Student: Which surface does this nanobody cover?

Tutor: Mostly the strands of a CSD domain-containing protein from Sphingomonadales, where aromatic and polar side chains lie among lysines and arginines. Every structure and outcome here is a computed prediction, unconfirmed by experiment.

Student: The target is: MSHFGKIKWYNSGKGSGTILPEEGGDALPFRKSDLQQEGQEPKSDQRYSYETSEVDGGKKRAVNLRQQGESQTVEEQARAQQG

The starting nanobody is: QVQLVESGGGLVQPGGSLRLSCAASGFSFASGDIPEMGWFRQAPGQGLEAVAAIDLLFGDIYYADSVKGRFTISRDNSKNTLYLQMNSLRAEDTAVYYCAAAGPDSPPFSEDYDYWGQGTLVTVSS

A model of the two together, with the target as the first chain:
Amino acid sequence: MSHFGKIKWYNSGKGSGTILPEEGGDALPFRKSDLQQEGQEPKSDQRYSYETSEVDGGKKRAVNLRQQGESQTVEEQARAQQG
Amino acid sequence: QVQLVESGGGLVQPGGSLRLSCAASGFSFASGDIPEMGWFRQAPGQGLEAVAAIDLLFGDIYYADSVKGRFTISRDNSKNTLYLQMNSLRAEDTAVYYCAAAGPDSPPFSEDYDYWGQGTLVTVSS
């Protein structure tokens, strides 16, 4: 089931960040490898869809992250390629 | 406000052991607000040296080559406390040891951690 959240922070040097669920609760950690849009660097307050995954010890993390609402990155690239 | 308070330093003979503790307040290890913590040290007349670090989000651990196999970084989320177990201590381990925390915007490999404890002195001498 897809969820939605806003990036709390992301650091490309660390290869990780956290996303704050719109439905509330604690921010969820995510790795760079779970960003589905290659070359995309999340910025604070950007809206992403994600899925939750449970790992050893029962901790939750966000996986399958995709930028939402501001799909202009993909659309801007498409427009640039057409122009 | 983030506060870090180290304890456990002291005088120890070569080959001995000490455990350093760093009690954290102003954030929770589980919150993700502080993604990285570490131990640094500064010997007399020397620059600051990173000793060990831990990623609080995923648990990845890093050690300086000089301490691998002898030092162990760990944490207890329920006590909001970071530890450094130091075994097989040598004279060159003599230093002031600092607990530090890096916020989300800090570079991952710099001495530019955002929050620092006061330091605890470890002296390894016969």

Numbering runs sequentially along each chain. The first round swaps binder Pro104→Val in CDR3. Tighter, looser or the same?

Tutor: About the same, by prediction. Both residues rest against target Trp9 and make a backbone hydrogen bond to target Asn11. The starting design remains our reference, the best so far.

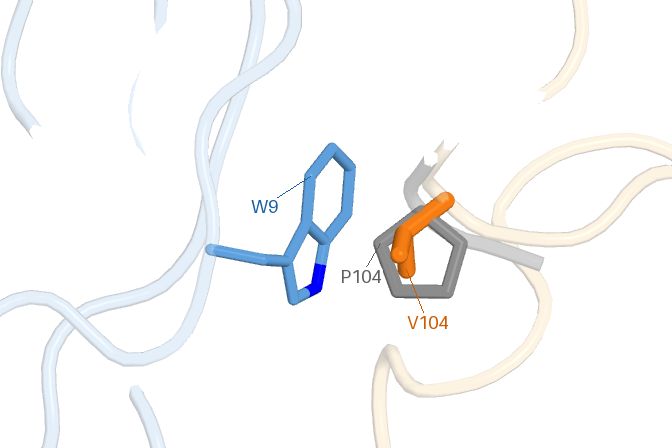
Pro104→Val beside target Trp9, with the old side chain gray, the new orange and target residues blue. In every panel, a dashed line is a polar contact in that particular model; the text counts only contacts that most of the models share.

Student: How does Gly32→Tyr in CDR1 affect binding strength?

Tutor: Predicted strength increases, making this the reference. A backbone hydrogen bond to target Trp9 gives way to packing against target Pro29. The ring probably covers nonpolar surface that glycine cannot reach.

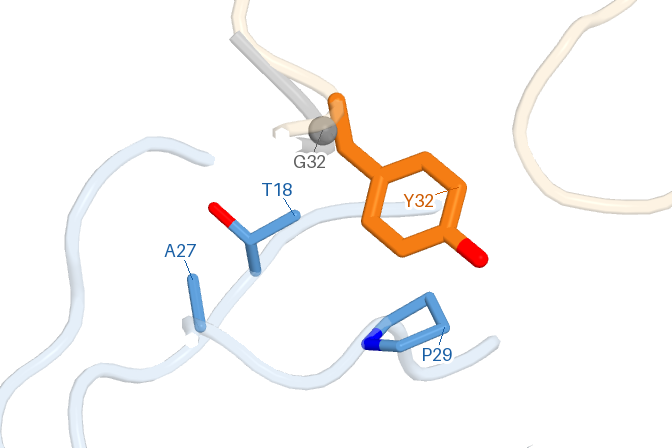
Gly32→Tyr with target Thr18, Ala27 and Pro29.

Student: Gain or loss from Asp33→Thr, Leu57→Gln, Phe58→Glu and Pro108→Thr, across all three CDRs?

Tutor: A large predicted loss, with no reliable pose. In the reference, binder Asp33 pairs with target Lys8, while Leu57 and Phe58 of CDR2 meet target Pro29. Making that hydrophobic pair polar may hurt, but no swap is isolated.

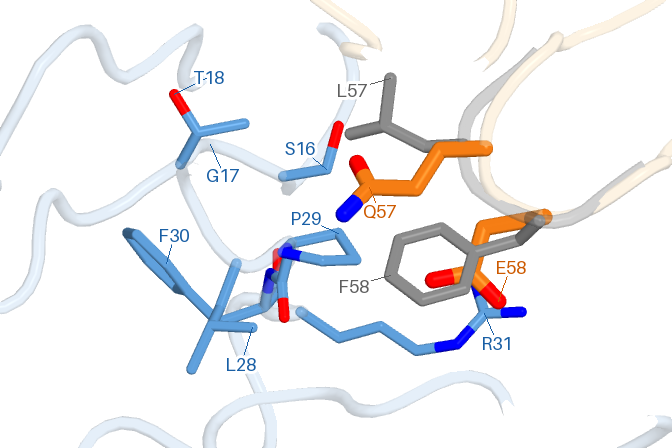
Phe58→Glu and Leu57→Gln laid onto the earlier pose, near target Pro29, Phe30 and Arg31.

Student: Are Ile61→Thr in CDR2 and Pro104→Trp favorable?

Tutor: Yes, predicted favorable, and both carry forward. Tryptophan keeps the backbone bond and spreads across target Trp9, Tyr10, Asn11, Lys14, Ser16, Gly17 and Thr18. Binder Asp33 gains a hydrogen bond to target Trp9, though binder Pro35 and Leu57 leave that ring. Position 61 makes no steady contact, so tryptophan is the likelier cause.

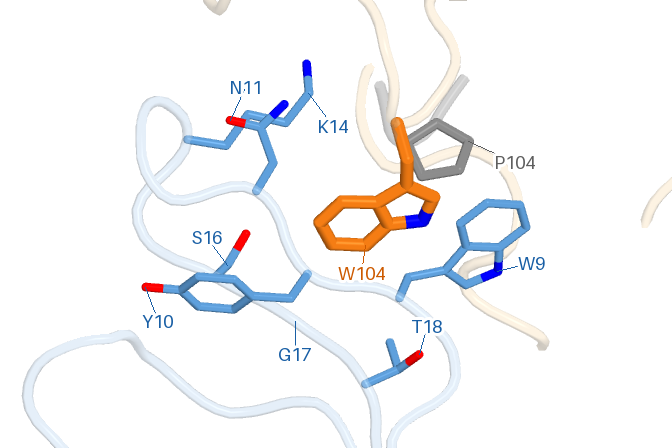
Pro104→Trp with target Trp9, Asn11, Lys14 and Thr18.

Student: Is binding better after Tyr32→Gly, Trp104→Pro and, also in CDR3, Ser106→Gly?

Tutor: No, it is predicted to be worse. Earlier contacts with target Trp9 return, but apparently cannot replace the packing of two large rings.

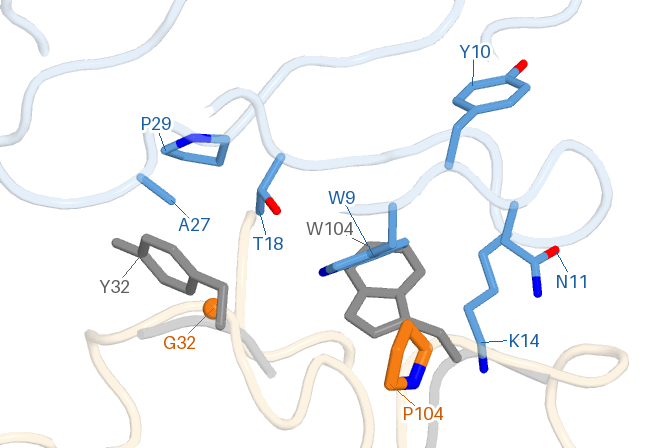
Trp104→Pro and Tyr32→Gly with target Trp9, Thr18 and Pro29.

Student: Does Asp60→Glu in CDR2 raise affinity?

Tutor: No, computed affinity is about unchanged, so aspartate stays. Either acid forms a salt bridge with target Arg31.

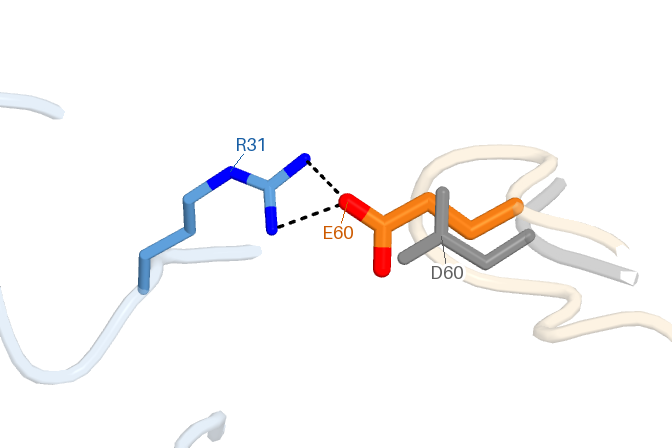
Asp60→Glu with target Arg31.

Student: What is the verdict on Phe58→Gln with Gly103→Ala and Pro108→Ser in CDR3?

Tutor: Far looser, by prediction, with no dependable pose. Binder Phe58 normally lies against target Pro29, Phe30, Arg31 and Arg61, while the other two sit by target Lys14. Losing the ring is a plausible cause, though not isolated here.

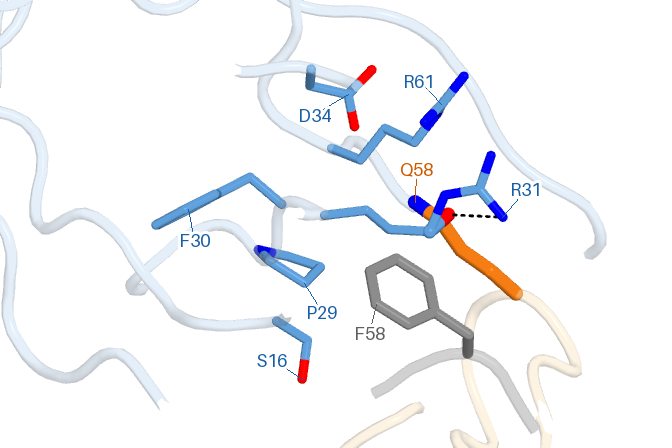
Phe58→Gln with target Pro29, Phe30, Arg31 and Arg61.

Student: What is the impact of Asp105→Glu, Pro108→Asp and Glu111→Arg in CDR3?

Tutor: Modelled binding strengthens, and all three join the reference. The contacts don't explain why. Binder Asp108 only grazes target Gly13 and Lys14, where proline packed on the lysine, and the other two new residues lack steady contacts.

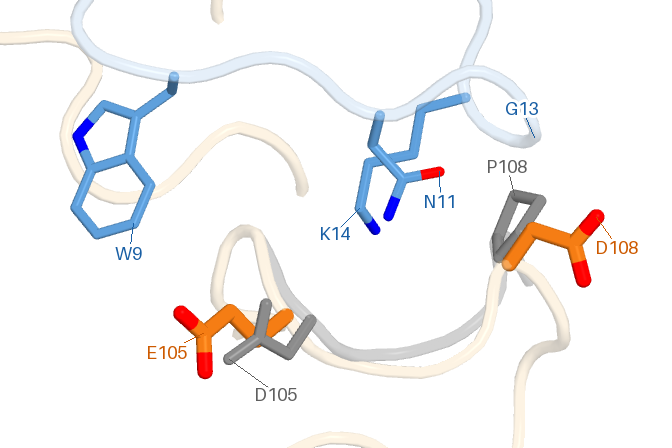
Pro108→Asp and Asp105→Glu with target Asn11, Gly13 and Lys14.

Student: Gain, loss or no change from Phe58→Val?

Tutor: A large computed loss, leaving the pose uncertain. Valine is hydrophobic too, so the patch around target Pro29 and Arg31 seems to need a broad aromatic face.

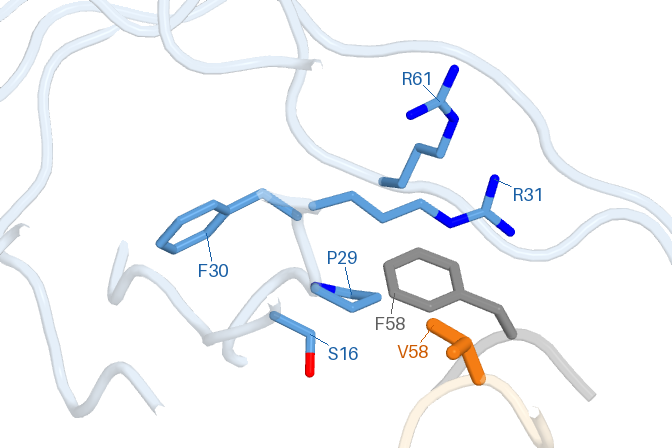
Phe58→Val with target Pro29, Phe30 and Arg31.

Student: Do Tyr32→Gly, Asp60→Glu, Trp104→Pro and Ser106→Gly favor binding?

Tutor: No, the prediction is strongly unfavorable. The salt bridge to target Arg31 survives, but the tyrosine's packing and most of the tryptophan's disappear, which probably accounts for the drop.

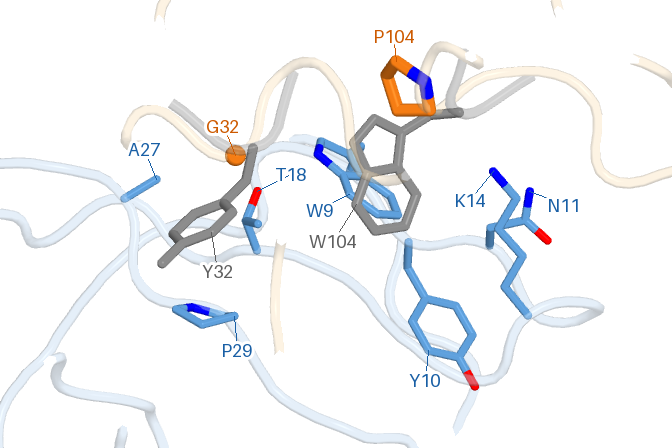
Trp104→Pro and Tyr32→Gly with target Trp9, Asn11 and Pro29.

Student: Is binding better with Phe58→Val and Ser106→Glu?

Tutor: No, it is expected to be far worse, and no clear pose emerges. The valine swap does that alone, so we learn little about replacing binder Ser106, which only brushes target Lys14.

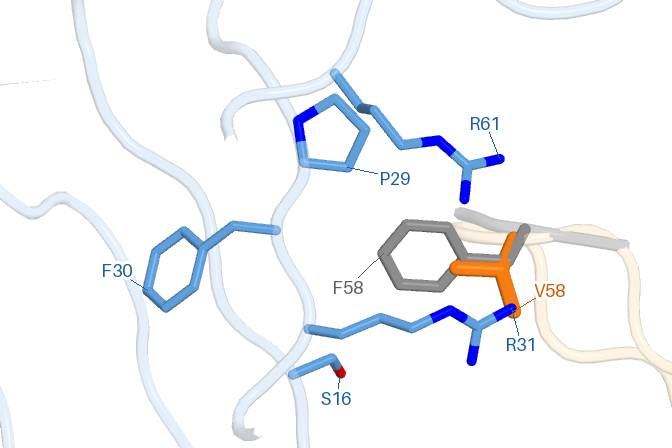
Phe58→Val laid onto the earlier pose, near target Pro29 and Arg31.

Student: Do Ala102→Leu, Ser106→Thr and Asp108→Thr in CDR3 improve affinity?

Tutor: No, they reduce predicted affinity. Binder Thr108 settles against target Lys14, Leu102 loses alanine's faint contact with it, and Thr106 skims target Asn11. These small shifts offer no clear explanation.

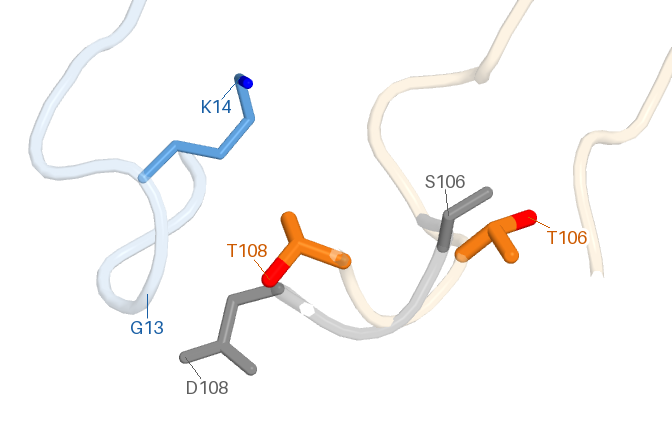
Asp108→Thr and Ser106→Thr with target Gly13 and Lys14.

Student: Tighter or looser with Ser31→Val in CDR1, Phe58→Gln and Trp104→Met?

Tutor: Much looser in the prediction, without a trustworthy pose. Binder Ser31 hardly reaches target Ala27, so removing two well-packed rings is the likelier cause.

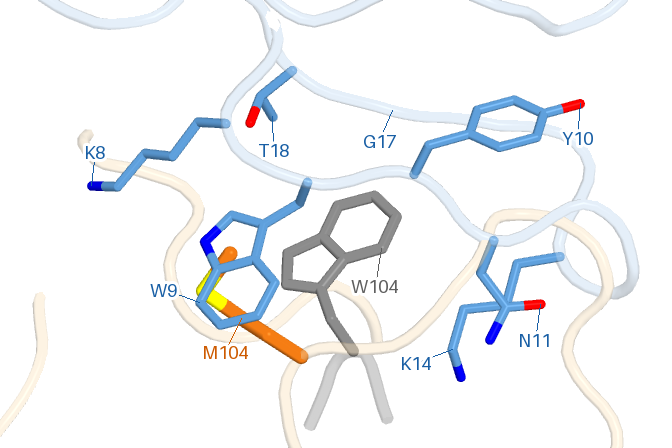
Trp104→Met laid onto the earlier pose, near target Trp9, Asn11 and Lys14.

Student: What does Tyr32→Thr do to binding strength?

Tutor: Predicted strength falls sharply. Threonine still meets target Thr18 and Pro29, but binder Asp33 loses its hydrogen bond to target Trp9. Tyrosine may fill the space better and help position its neighbor.

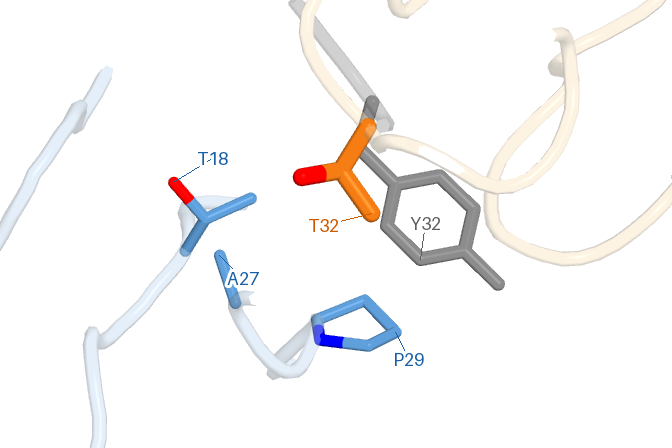
Tyr32→Thr with target Thr18, Ala27 and Pro29.

Student: Is Leu57→Val a gain or a loss?

Tutor: A modelled loss. Both touch target Pro29, and binder Phe58 even adds contact with target Ser16. The contacts leave this unexplained, though the shorter side chain may fit less snugly.

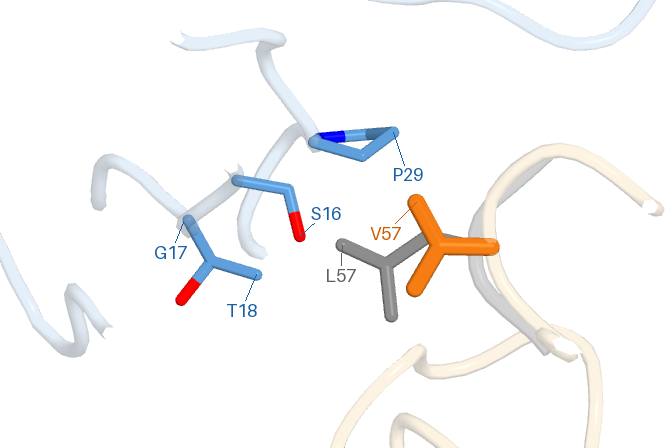
Leu57→Val with target Ser16, Thr18 and Pro29.

Student: Are Leu57→Met, Asp60→Ser, Trp104→Pro and Ser106→Gly favorable together?

Tutor: No, they are predicted to be very unfavorable. Methionine reaches target Trp9, but the tryptophan's broad packing and the salt bridge to target Arg31 both vanish. Their shares cannot be separated.

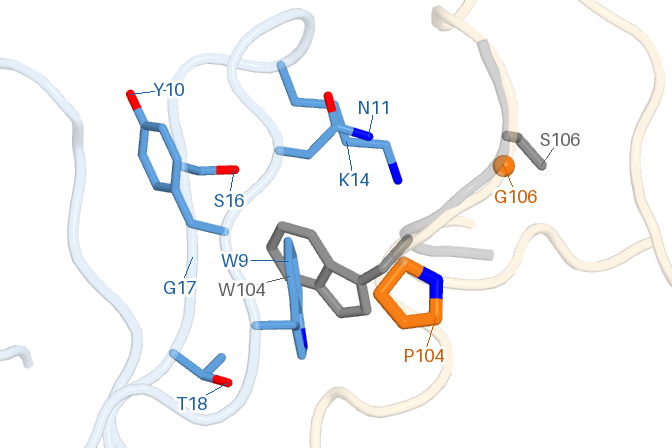
Trp104→Pro and Ser106→Gly with target Trp9, Asn11 and Lys14.

Student: Is binding better after Leu57→Tyr, or not?

Tutor: It is far worse by prediction, with no settled pose. Tyrosine may be too bulky for leucine's place beside target Pro29. Since valine also loses, this position seems sensitive to size and shape.

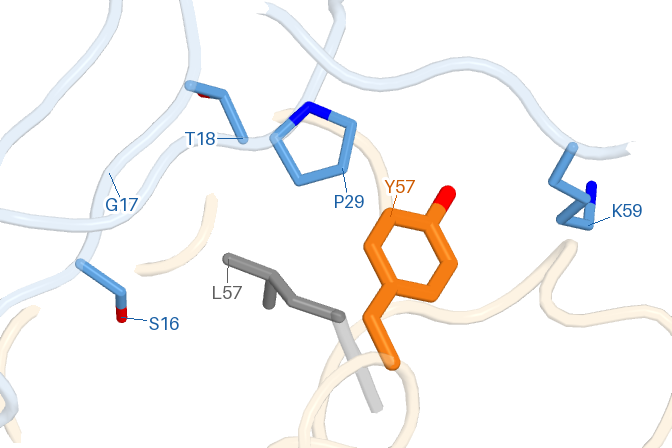
Leu57→Tyr with target Thr18, Pro29 and Lys59.

Student: Does affinity rise with Phe58→Trp plus Ala102→Leu, Asp108→Thr and Tyr113→Ala in CDR3?

Tutor: Yes, predicted affinity improves, and all four are kept. Binder Trp58 retains phenylalanine's packing and adds a hydrogen bond to target Ser16, although binder Asp60 loses its salt bridge. The CDR3 swaps make little or no contact, so tryptophan is a likely but unproven contributor.

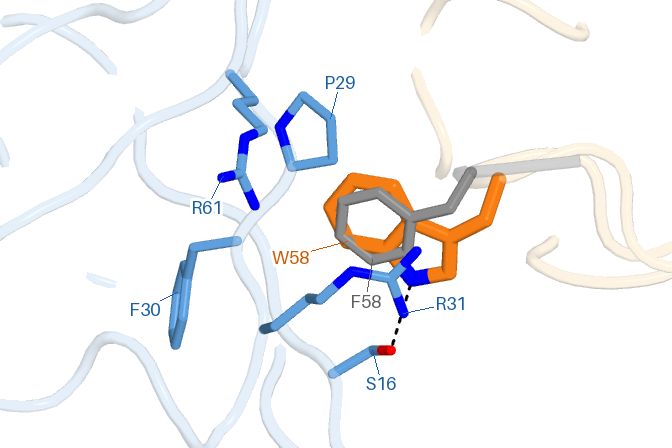
Phe58→Trp with target Ser16, Pro29, Phe30, Arg31 and Arg61.

Student: Which design is best overall?

Tutor: That one, predicted to bind far better than the start. It carries Gly32→Tyr, Phe58→Trp, Ile61→Thr, Ala102→Leu, Pro104→Trp, Asp105→Glu, Pro108→Thr, Glu111→Arg and Tyr113→Ala.

Its sequence is: QVQLVESGGGLVQPGGSLRLSCAASGFSFASYDIPEMGWFRQAPGQGLEAVAAIDLLWGDTYYADSVKGRFTISRDNSKNTLYLQMNSLRAEDTAVYYCAALGWESPTFSRDADYWGQGTLVTVSS

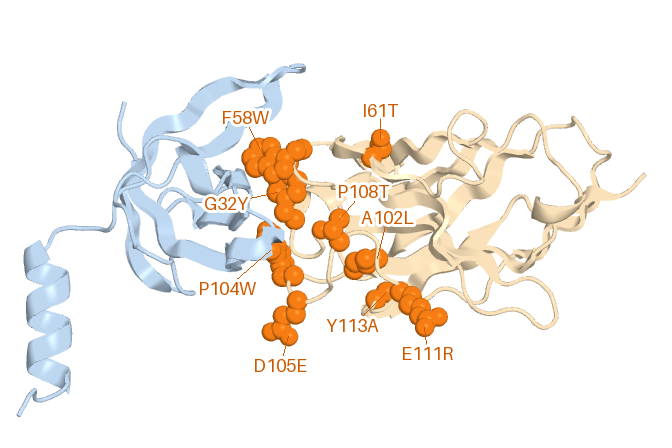
The final complex, with the target pale blue, the binder pale orange and side chains that differ from the start as orange spheres.

Student: What does this target want from a binder?

Tutor: The predictions favor an aromatic side chain from each CDR: Tyr32 against target Thr18 and Pro29, tryptophan or phenylalanine at 58 against target Pro29, Phe30, Arg31 and Arg61, and Trp104 across the patch around target Trp9 and Asn11. Leucine suits binder position 57 better than valine or tyrosine.

The best design also keeps binder Asp33 paired with target Lys8 and Trp9, though that acid is never swapped alone, while the salt bridge to target Arg31 appears dispensable there. The predictions argue against trading any of the three rings for small or polar side chains, and against crowding position 57.